A tyrosine on a loop of the target stands out at this site: the starting minibinder surrounds it with an aromatic ring, a methyl group and a hydrogen-bonding carboxylate. The target is a CYTH domain-containing protein from Flavobacteriaceae, and the surface around that tyrosine is made largely of strands and loops, rich in aromatic and acidic side chains.

Target sequence: MKVETYKIKDWKEKETGLLIDENEDWILVKHIPVDYVVDGYKVYKKSAIEKRKSKTKEEKIARVLQLKKIETKTPESLSLDSVLEILKWSEKKYGLFEFQDNEGDLFYGKLNNVKVDMFYIDLINSNGSIEKEYDYNFLIYEVAAIAFESDYFESIRLLMNDEIKKANPLHKV

Starting binder, 65 residues: MRDLFSANRLYHFAMAGDADRLLRLVERAGVTPEEALAKLRRYIERRGVDPSASAAFRRLVIEAR

A model of the two together, with the target as the first chain:
């Protein structure tokens, strides 16, 4: 097991994770938001990483996670090909996606439209409501990280599904 | 509960001329108008599209002073 700490360009805080998989452009980890806590997965854009390290602190975290028998399997059918493929995978599996931009700002959404170098989302608010009033859009190169299966991710997913049920009480989501 | 505050949202409210939504987002996020303006200007520089003619953007500039 290998735990790493990342310094991401223009992000306020460093990121820590248990390495699961890696290719030339992307790193997949089990996210470690604090101490010895594993909370979901994150995929980082390698070009946004300024520094990677694994010192005594990370080695101790790795030992604890080994003793906890934390799984290191790549999620089924996930391919680290591109932003759009990962977002589509997340939306198909969970009904939504989460990403952070180059400043670390957090977004939840559903894919609305795709253009050359750009994508549009139906934005999901923190209360689970889907906002369609604005044509929220992003350059593909603005995406620095994609995440899924954290407690917060699951909470937003539950709220979103609850909001959908309230709007259509005779139908299941 | 995390607030969905972001430069992207500020940007879209500014482009739409929606000063009320923009200032409400800033207030609910607990961010000073000066901090919000700095964040929005940084985002505009990266996107290459300038909403500075909008009334919403001008209102934020006023509140930041």
């Amino acid at each position: 097991m290998k735990v790493e700490t990342y310094k991401i360009k223009d992000w306020k805080e460093k990121e820590t994770g248990l390495l699961i998989d890696e290719n030339e452009d992307w790193i997949l980890v089990k996210h470690i938001p604090v101490d010895y806590v594993v909370d979901g997965y994150k995929v980082y854009k390698k070009s946004a990483i300024e520094k990677r390290k694994s010192k005594t602190k990370e080695e101790k975290i790795a030992r604890v996670l080994q003793l906890k028998k934390i799984e290191t399997k790549t999620p089924e059918s996930l391919s680290l090909d591109s932003v759009l493929e990962i977002l589509k995978w997340s939306e198909k599996k969970y009904g939504l996606f989460e990403f952070q931009d180059n400043e670390g700002d957090l977004f939840y959404g559903k894919l609305n439209n795709v253009k050359v170098d750009m994508f549009y989302i139906d934005l999901i608010n923190s209360n689970g409501s889907i906002e369609k009033e604005y044509d929220y859009n992003f350059l593909i190169y603005e995406v620095a990280a994609i995440a899924f299966e954290s407690d917060y991710f699951e909470s937003i997913r539950l709220l979103m599904n609850d909001e959908i049920k309230k709007a259509n009480p005779l139908h299941k989501v | 509960m995390r607030d969905l505050f972001s430069a992207n949202r500020l940007y879209h409210f500014a482009m739409a001329g929606d000063a009320d939504r923009l200032l409400r987002l800033v207030e609910r996020a607990g961010v000073t108008p000066e901090e919000a303006l700095a964040k929005l200007r940084r985002y505009i520089e990266r996107r290459g599209v300038d909403p500075s003619a909008s009334a919403a953007f001008r209102r934020l500039v006023i509140e930041a002073r």

All structures and changes in binding described here are computed predictions, and none has been checked by experiment.

Trial 1 makes D18L in the loop after the binder's first helix. The aspartate hydrogen-bonds to that tyrosine, target Y134, but also sits near the negative charge of target E133. The result is a predicted loss of affinity. The variant has no reliable placement on the target, so the reason is a guess: the hydrogen bond may be worth more than relief from charge repulsion.

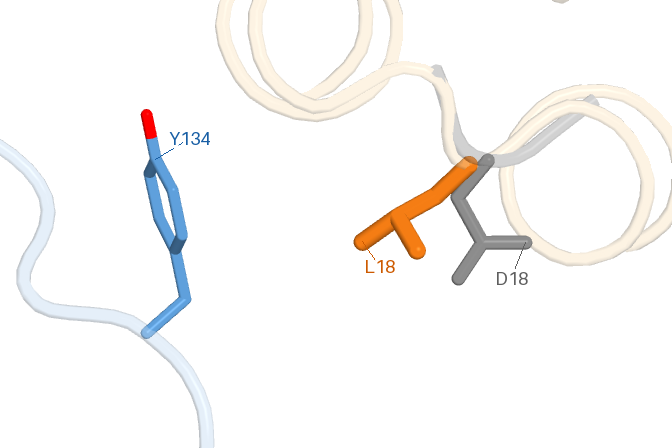
D18L beside target Y134, with the old side chain in gray, the new one in orange and the target residue in blue. Only one of the repeated predictions is pictured each time, with dashes for its possible hydrogen bonds; only those that persist from model to model count as bonds in the text.

Trial 2 tests A16V in helix 1, where the alanine rests against target Y134. This mutation is expected to reduce affinity. No convincing complex emerges. Valine may be too bulky beside the ring, and its branched side chain is also less suited to a helix. The starting design remains the current lead.

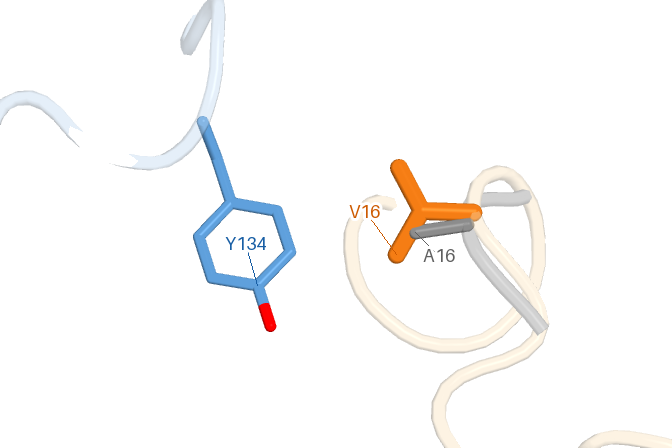
A16V next to target Y134.

Trial 3 combines F13M and R21K. Binder F13, in helix 1, lies against target Y134, while R21, in helix 2, forms salt bridges with target E131 and E133. Together they give a predicted gain, and both enter the current lead. M13 still touches the tyrosine, K21 pairs only with E133, and binder H12 now reaches Y134 too. Flexible methionine may let the helix settle around the ring, though this trial cannot divide the credit.

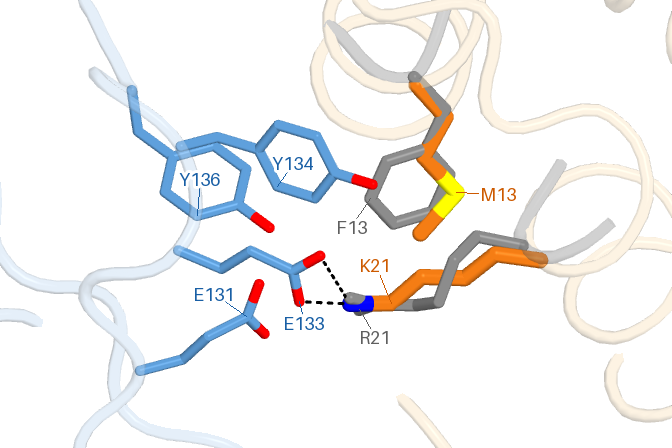
F13M and R21K with target E131, E133, Y134 and Y136.

Trial 4 introduces M15R at a helix 1 position that has no lasting contact with the target. It is expected to enhance affinity and is carried forward. The arginine makes no steady contact either. Elsewhere, binder R9 now leans on target Y136, while the hydrogen bond from binder Y43 to target E142 and the salt bridge from binder R46 to target D10 disappear. These shifts do not clearly explain the gain, although extra positive charge may suit such an acidic site.

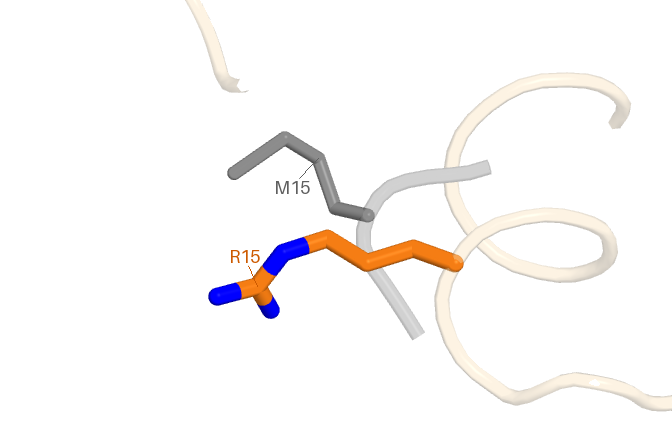
M15R, with no target residue near enough to be drawn.

Trial 5 applies M13F, returning phenylalanine to the place where methionine meets target Y134. A predicted loss follows. The ring also touches Y134, and binder K21 gains a hydrogen bond to that tyrosine, but binder R9 no longer lies against target Y136. Because position 13 changes alone, methionine appears to be the better fit in this background, perhaps because it adapts to its neighbors more readily than a rigid ring. M13 stays.

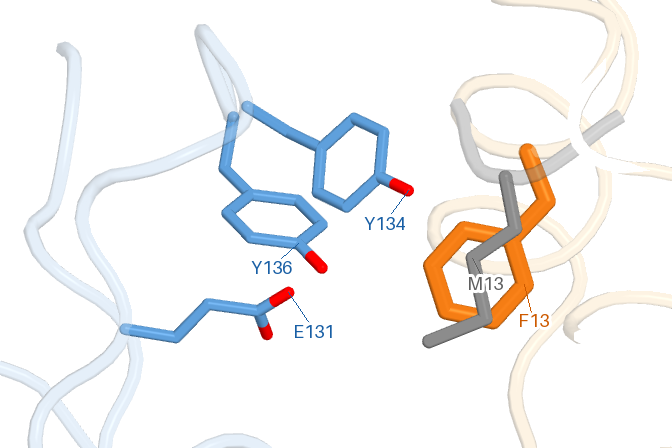
M13F among target E131, Y134 and Y136.

Trial 6 moves to helix 3 with K39S. The lysine forms salt bridges with target E103 and D105. The predicted loss is large. Serine reaches neither carboxylate, and new contacts from binder Y43 to target E142 and from binder D18 to target Y134 do not compensate. A long, positive side chain seems to matter at this acidic patch.

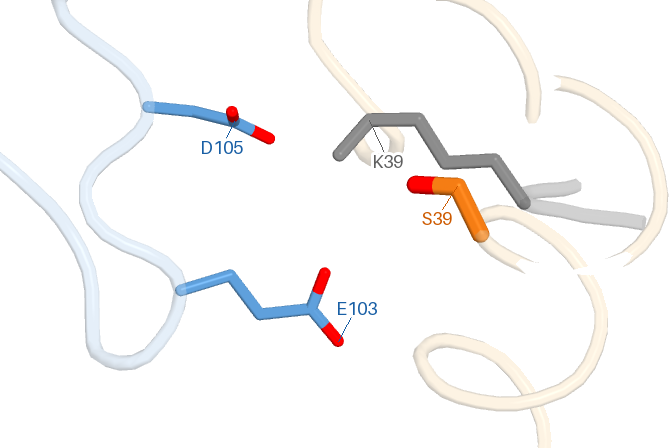
K39S opposite target E103 and D105.

Trial 7 places S6R in the loop just before helix 1, where the serine nestles against target D105 and F107. It is expected to reduce affinity sharply. The bound arrangement is uncertain. Despite the nearby negative charge, there is probably too little room here for arginine.

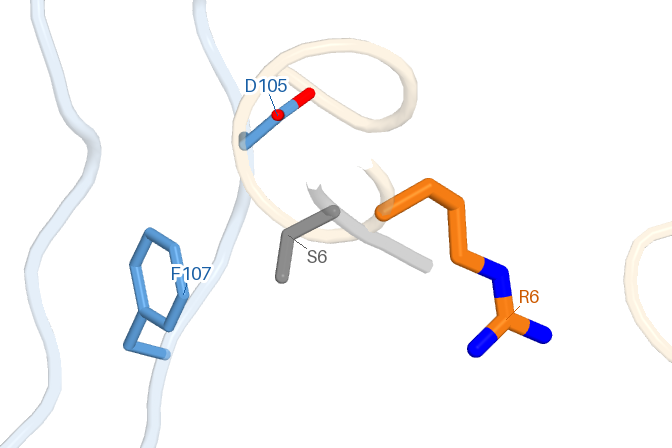
S6R with target D105 and F107.

Trial 8 makes R42S in helix 3. In the current lead this arginine only grazes target E103. The mutation brings a large predicted loss and leaves no dependable model of the complex. So slight a contact does not account for the effect. The charge may attract the acidic surface even without a close pairing, or serine may weaken the helix.

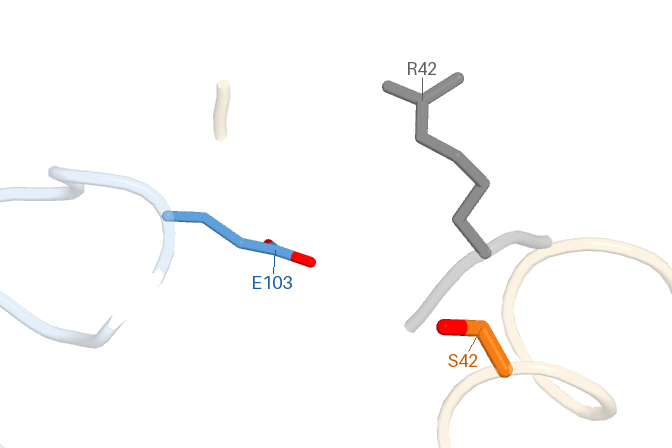
R42S near target E103.

Trial 9 tests F5L in the binder's opening loop, where the phenylalanine has only marginal contact with target D105. The outcome is a predicted loss. Leucine is just as peripheral, and binder R2 picks up a contact with target L106. The contacts offer no clear explanation, and F5 is retained.

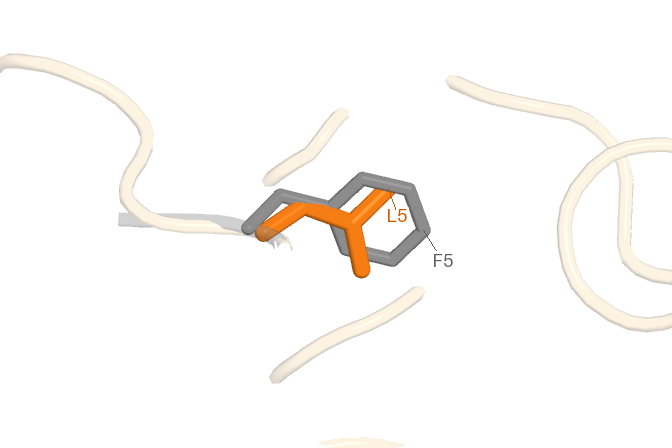
F5L, with no target residue close enough to appear.

Trial 10 reverses a charge in helix 1 with R9E. The arginine lies along target L123 and Y136 and hydrogen-bonds to target N125. This is expected to reduce affinity greatly. The variant cannot be placed with confidence. Glutamate is shorter and would bring negative charge near target E131, so lost packing and repulsion may both contribute.

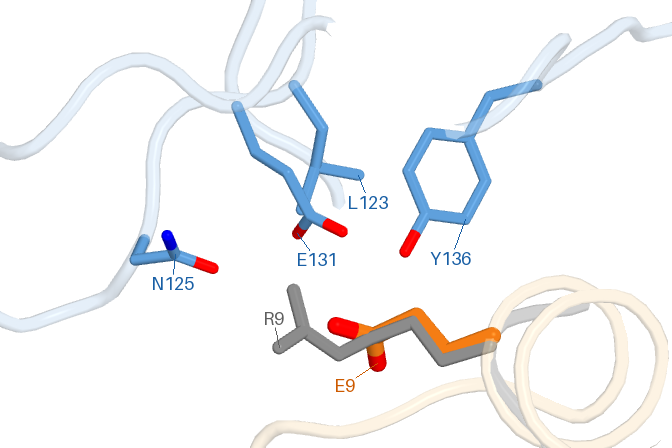
R9E amid target L123, N125, E131 and Y136.

Trial 11 makes K21L, replacing the helix 2 lysine that pairs with target E133. A large predicted loss results, with no trustworthy binding geometry. Both arginine and lysine form a salt bridge from this position, which suggests that positive charge is the important feature leucine lacks.

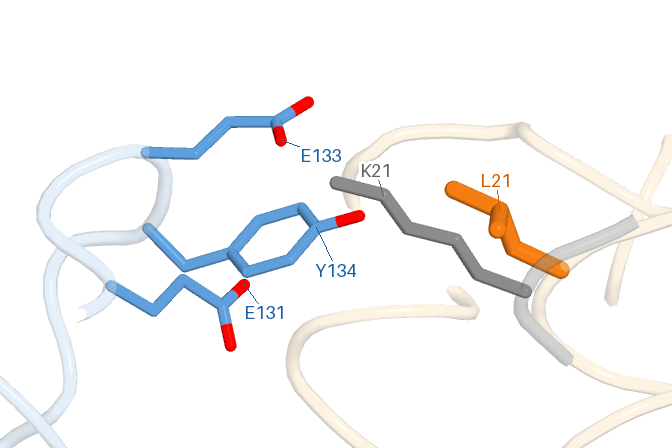
K21L with target E131, E133 and Y134.

Trial 12 introduces R47Y in helix 3. The arginine hydrogen-bonds to the backbone and side chain of target N137, touches target L139 and forms a salt bridge with target E142. The mutation is expected to reduce affinity substantially. The binder shifts, and the tyrosine hydrogen-bonds to target N102 while resting on L139, Y141 and E142. Helix 1 finds new contacts, but binder R9 leaves target L123 and N125, and binder L4 leaves target S126. Aromatic packing appears to be a poor substitute for the arginine's polar network.

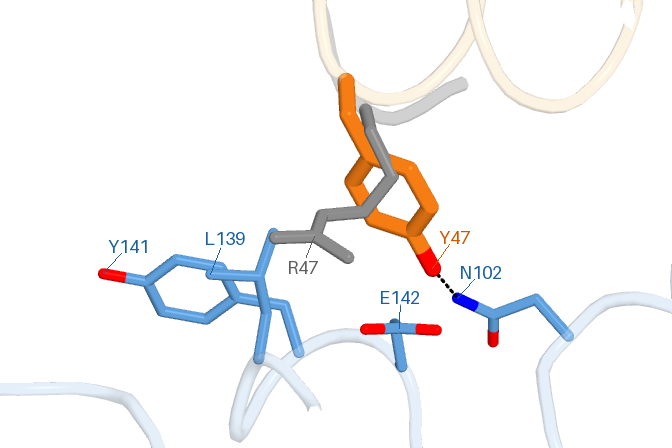
R47Y with target N102, L139, Y141 and E142.

Trial 13 tries R47A, shortening the same arginine that engages target N137, L139 and E142. This too is a large predicted loss, and no reliable complex is obtained. Since a small side chain also fares badly, the likely problem in both trials is the missing arginine, more than the bulk of tyrosine.

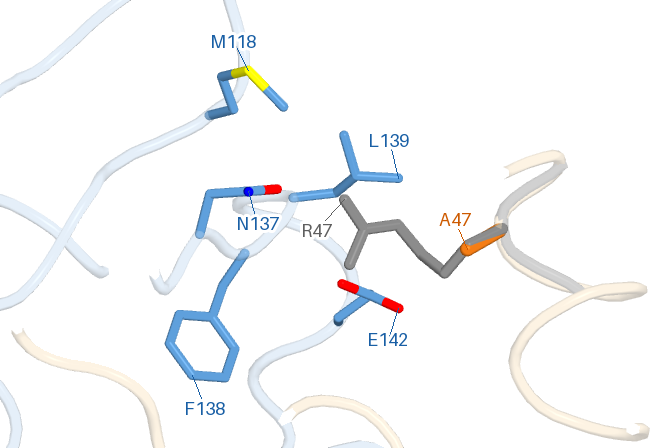
R47A with target M118, N137, F138, L139 and E142.

Trial 14 makes N8R near the start of helix 1. The asparagine sits against target F107 and F138 and hydrogen-bonds to the backbone of target N137. The result is a predicted gain, and R8 joins M13, R15 and K21 in the current lead. Arginine preserves those contacts, extends to target Y136 and adds salt bridges with target D101 and E142, although binder A16 loses touch with target Y134. It probably suits this spot because its long stem can lie across aromatic rings while its charged tip reaches the acids beyond them.

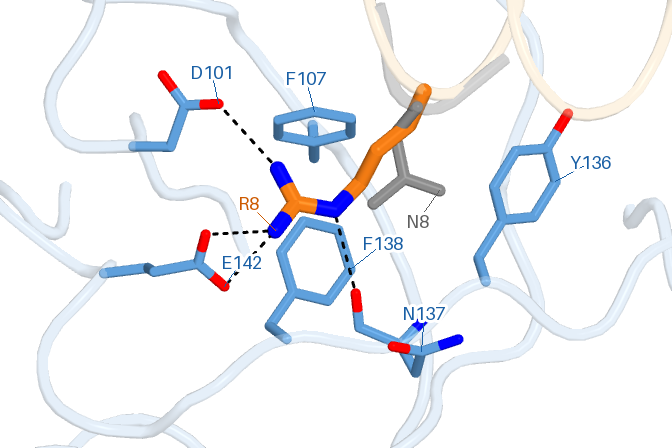
N8R among target D101, F107, Y136, N137, F138 and E142.

Trial 15 applies R47Y to the lead that now carries R8. Here binder R47 still hydrogen-bonds to target N137, and it shares target E142 with R8. Again the predicted loss is large, this time without a credible bound arrangement. A second arginine at E142 apparently does not make R47 dispensable.

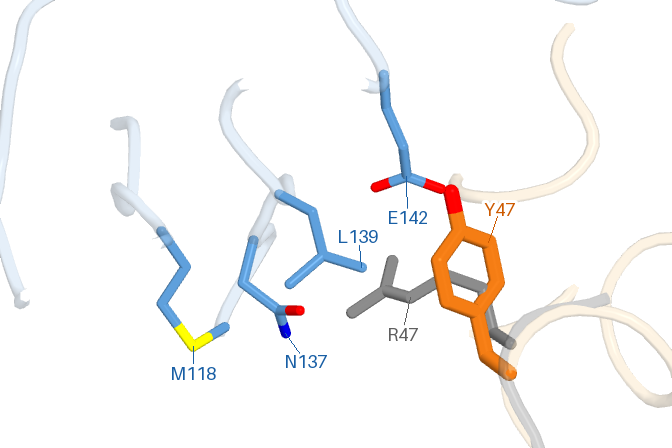
R47Y with target M118, N137, L139 and E142.

Trial 16 pairs L4M with R9V. Binder L4, in the opening loop, contacts target L106, N125 and S126. Binder R9 rests on target L123 and Y136, hydrogen-bonds to N125 and pairs with E131. The combination is expected to reduce affinity markedly, and the binder's position is left unresolved. Valine cannot reproduce the arginine's reach or polar contacts, an explanation that agrees with R9E, but a cost from L4M cannot be excluded.

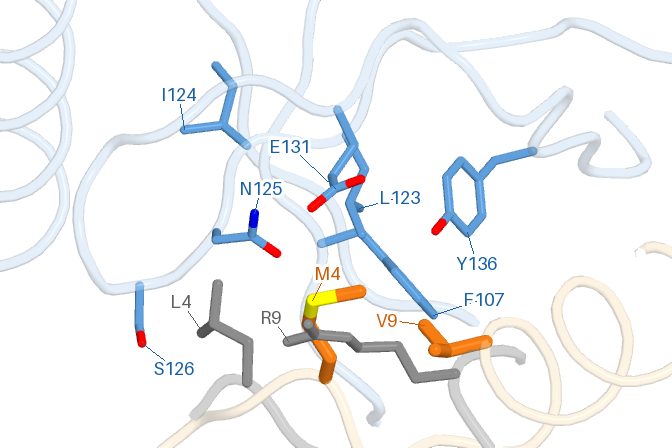
L4M and R9V with target F107, L123, I124, N125, S126, E131 and Y136.

Trial 17 tests H12Y in helix 1, where the histidine lies against target Y134 and Y136. It gives a large predicted loss. The tyrosine keeps both aromatic partners and adds hydrogen bonds to the backbone of target D135 and to the backbone and side chain of target N137. Binder M1, R2 and A16 also gain contacts. However, binder L4 comes away from target N125 and S126, and binder R8 from target Y136. The larger ring may disturb the fit elsewhere, though the contacts alone do not explain a loss this large.

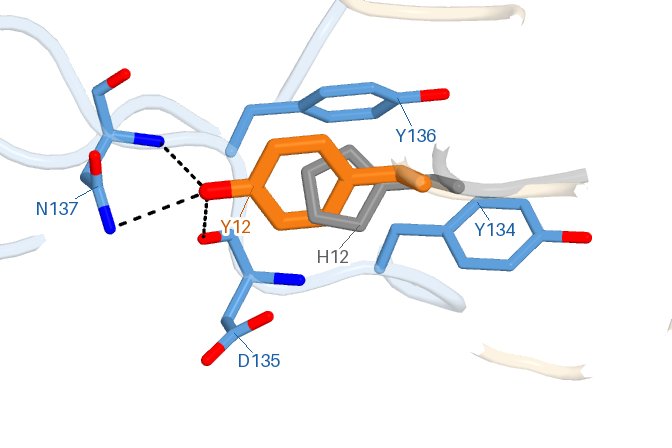
H12Y beside target Y134, D135, Y136 and N137.

Trial 18 combines L4Q and R47Q. The leucine touches target L106, N125 and S126, and the arginine engages target N137 and E142. Together they are expected to reduce affinity steeply. There is no dependable structure to inspect. Glutamine removes hydrophobic surface at position 4 and charge at position 47. The earlier R47 mutations make the latter a plausible cause, but the effects are not separated.

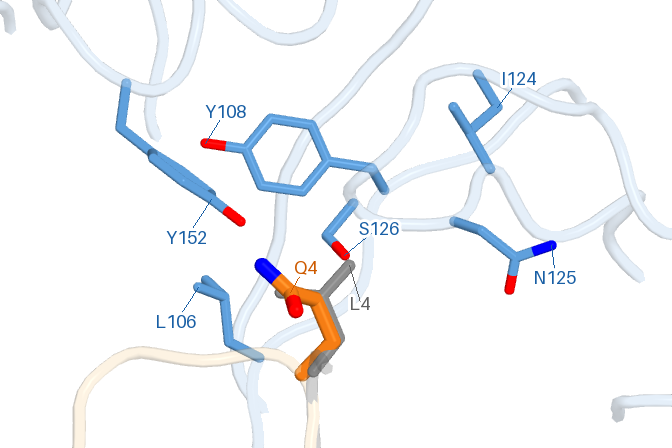
L4Q with target L106, Y108, I124, N125, S126 and Y152.

Trial 19 makes L4I and K39L, changing the leucine beside target L106, N125 and S126 and the lysine that bridges target E103 and D105. The pair produces a large predicted loss, with no secure placement on the target. Removing the lysine's salt bridges could be enough, as K39S suggests, and the effect of isoleucine alone is unknown.

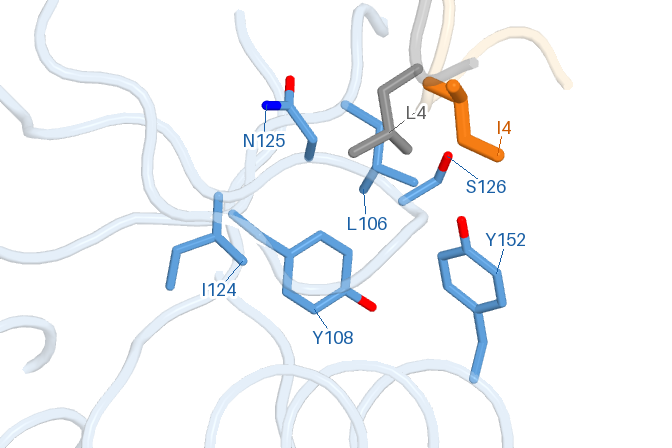
L4I with target L106, Y108, I124, N125, S126 and Y152.

The best design overall is the lead from trial 14. It carries N8R, F13M, M15R and R21K, its complex is modelled with confidence, and it shows a large predicted gain over the starting binder.

Final sequence: MRDLFSARRLYHMARAGDADKLLRLVERAGVTPEEALAKLRRYIERRGVDPSASAAFRRLVIEAR

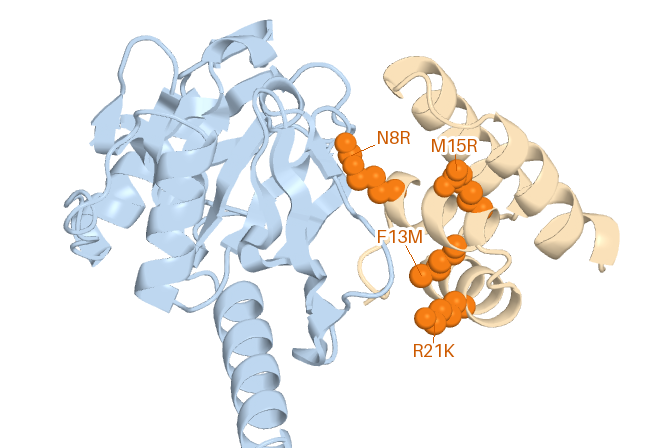
The whole final complex, with the target in pale blue, the binder in pale orange and the side chains that differ from the start as orange spheres.

The predictions favor a binder that covers this target's aromatic residues and reaches the surrounding acids with long, positive side chains. In helix 1, arginines at positions 8 and 9 do both: R8 crosses target F107, Y136 and F138 to reach D101 and E142, and R9 runs along target L123 and Y136 toward N125 and E131. In helix 2, position 21 favors a positive partner for target E133. In helix 3, K39 and R42 face the acidic patch around target E103, while R47 engages target N137 and E142. Arginine at position 15 is also preferred, even without a steady contact.

Around target Y134, the preferred binder residues are histidine at 12, flexible methionine at 13, small alanine at 16 and hydrogen-bonding aspartate at 18. The opening loop does best with F5 and a small residue at position 6. Leucine is the cautious choice at position 4, which is never changed alone. The predictions argue against removing or reversing the interface's positive charges, and against enlarging positions 6, 12 or 16, even when the larger side chain offers a complementary charge or extra hydrogen bonds.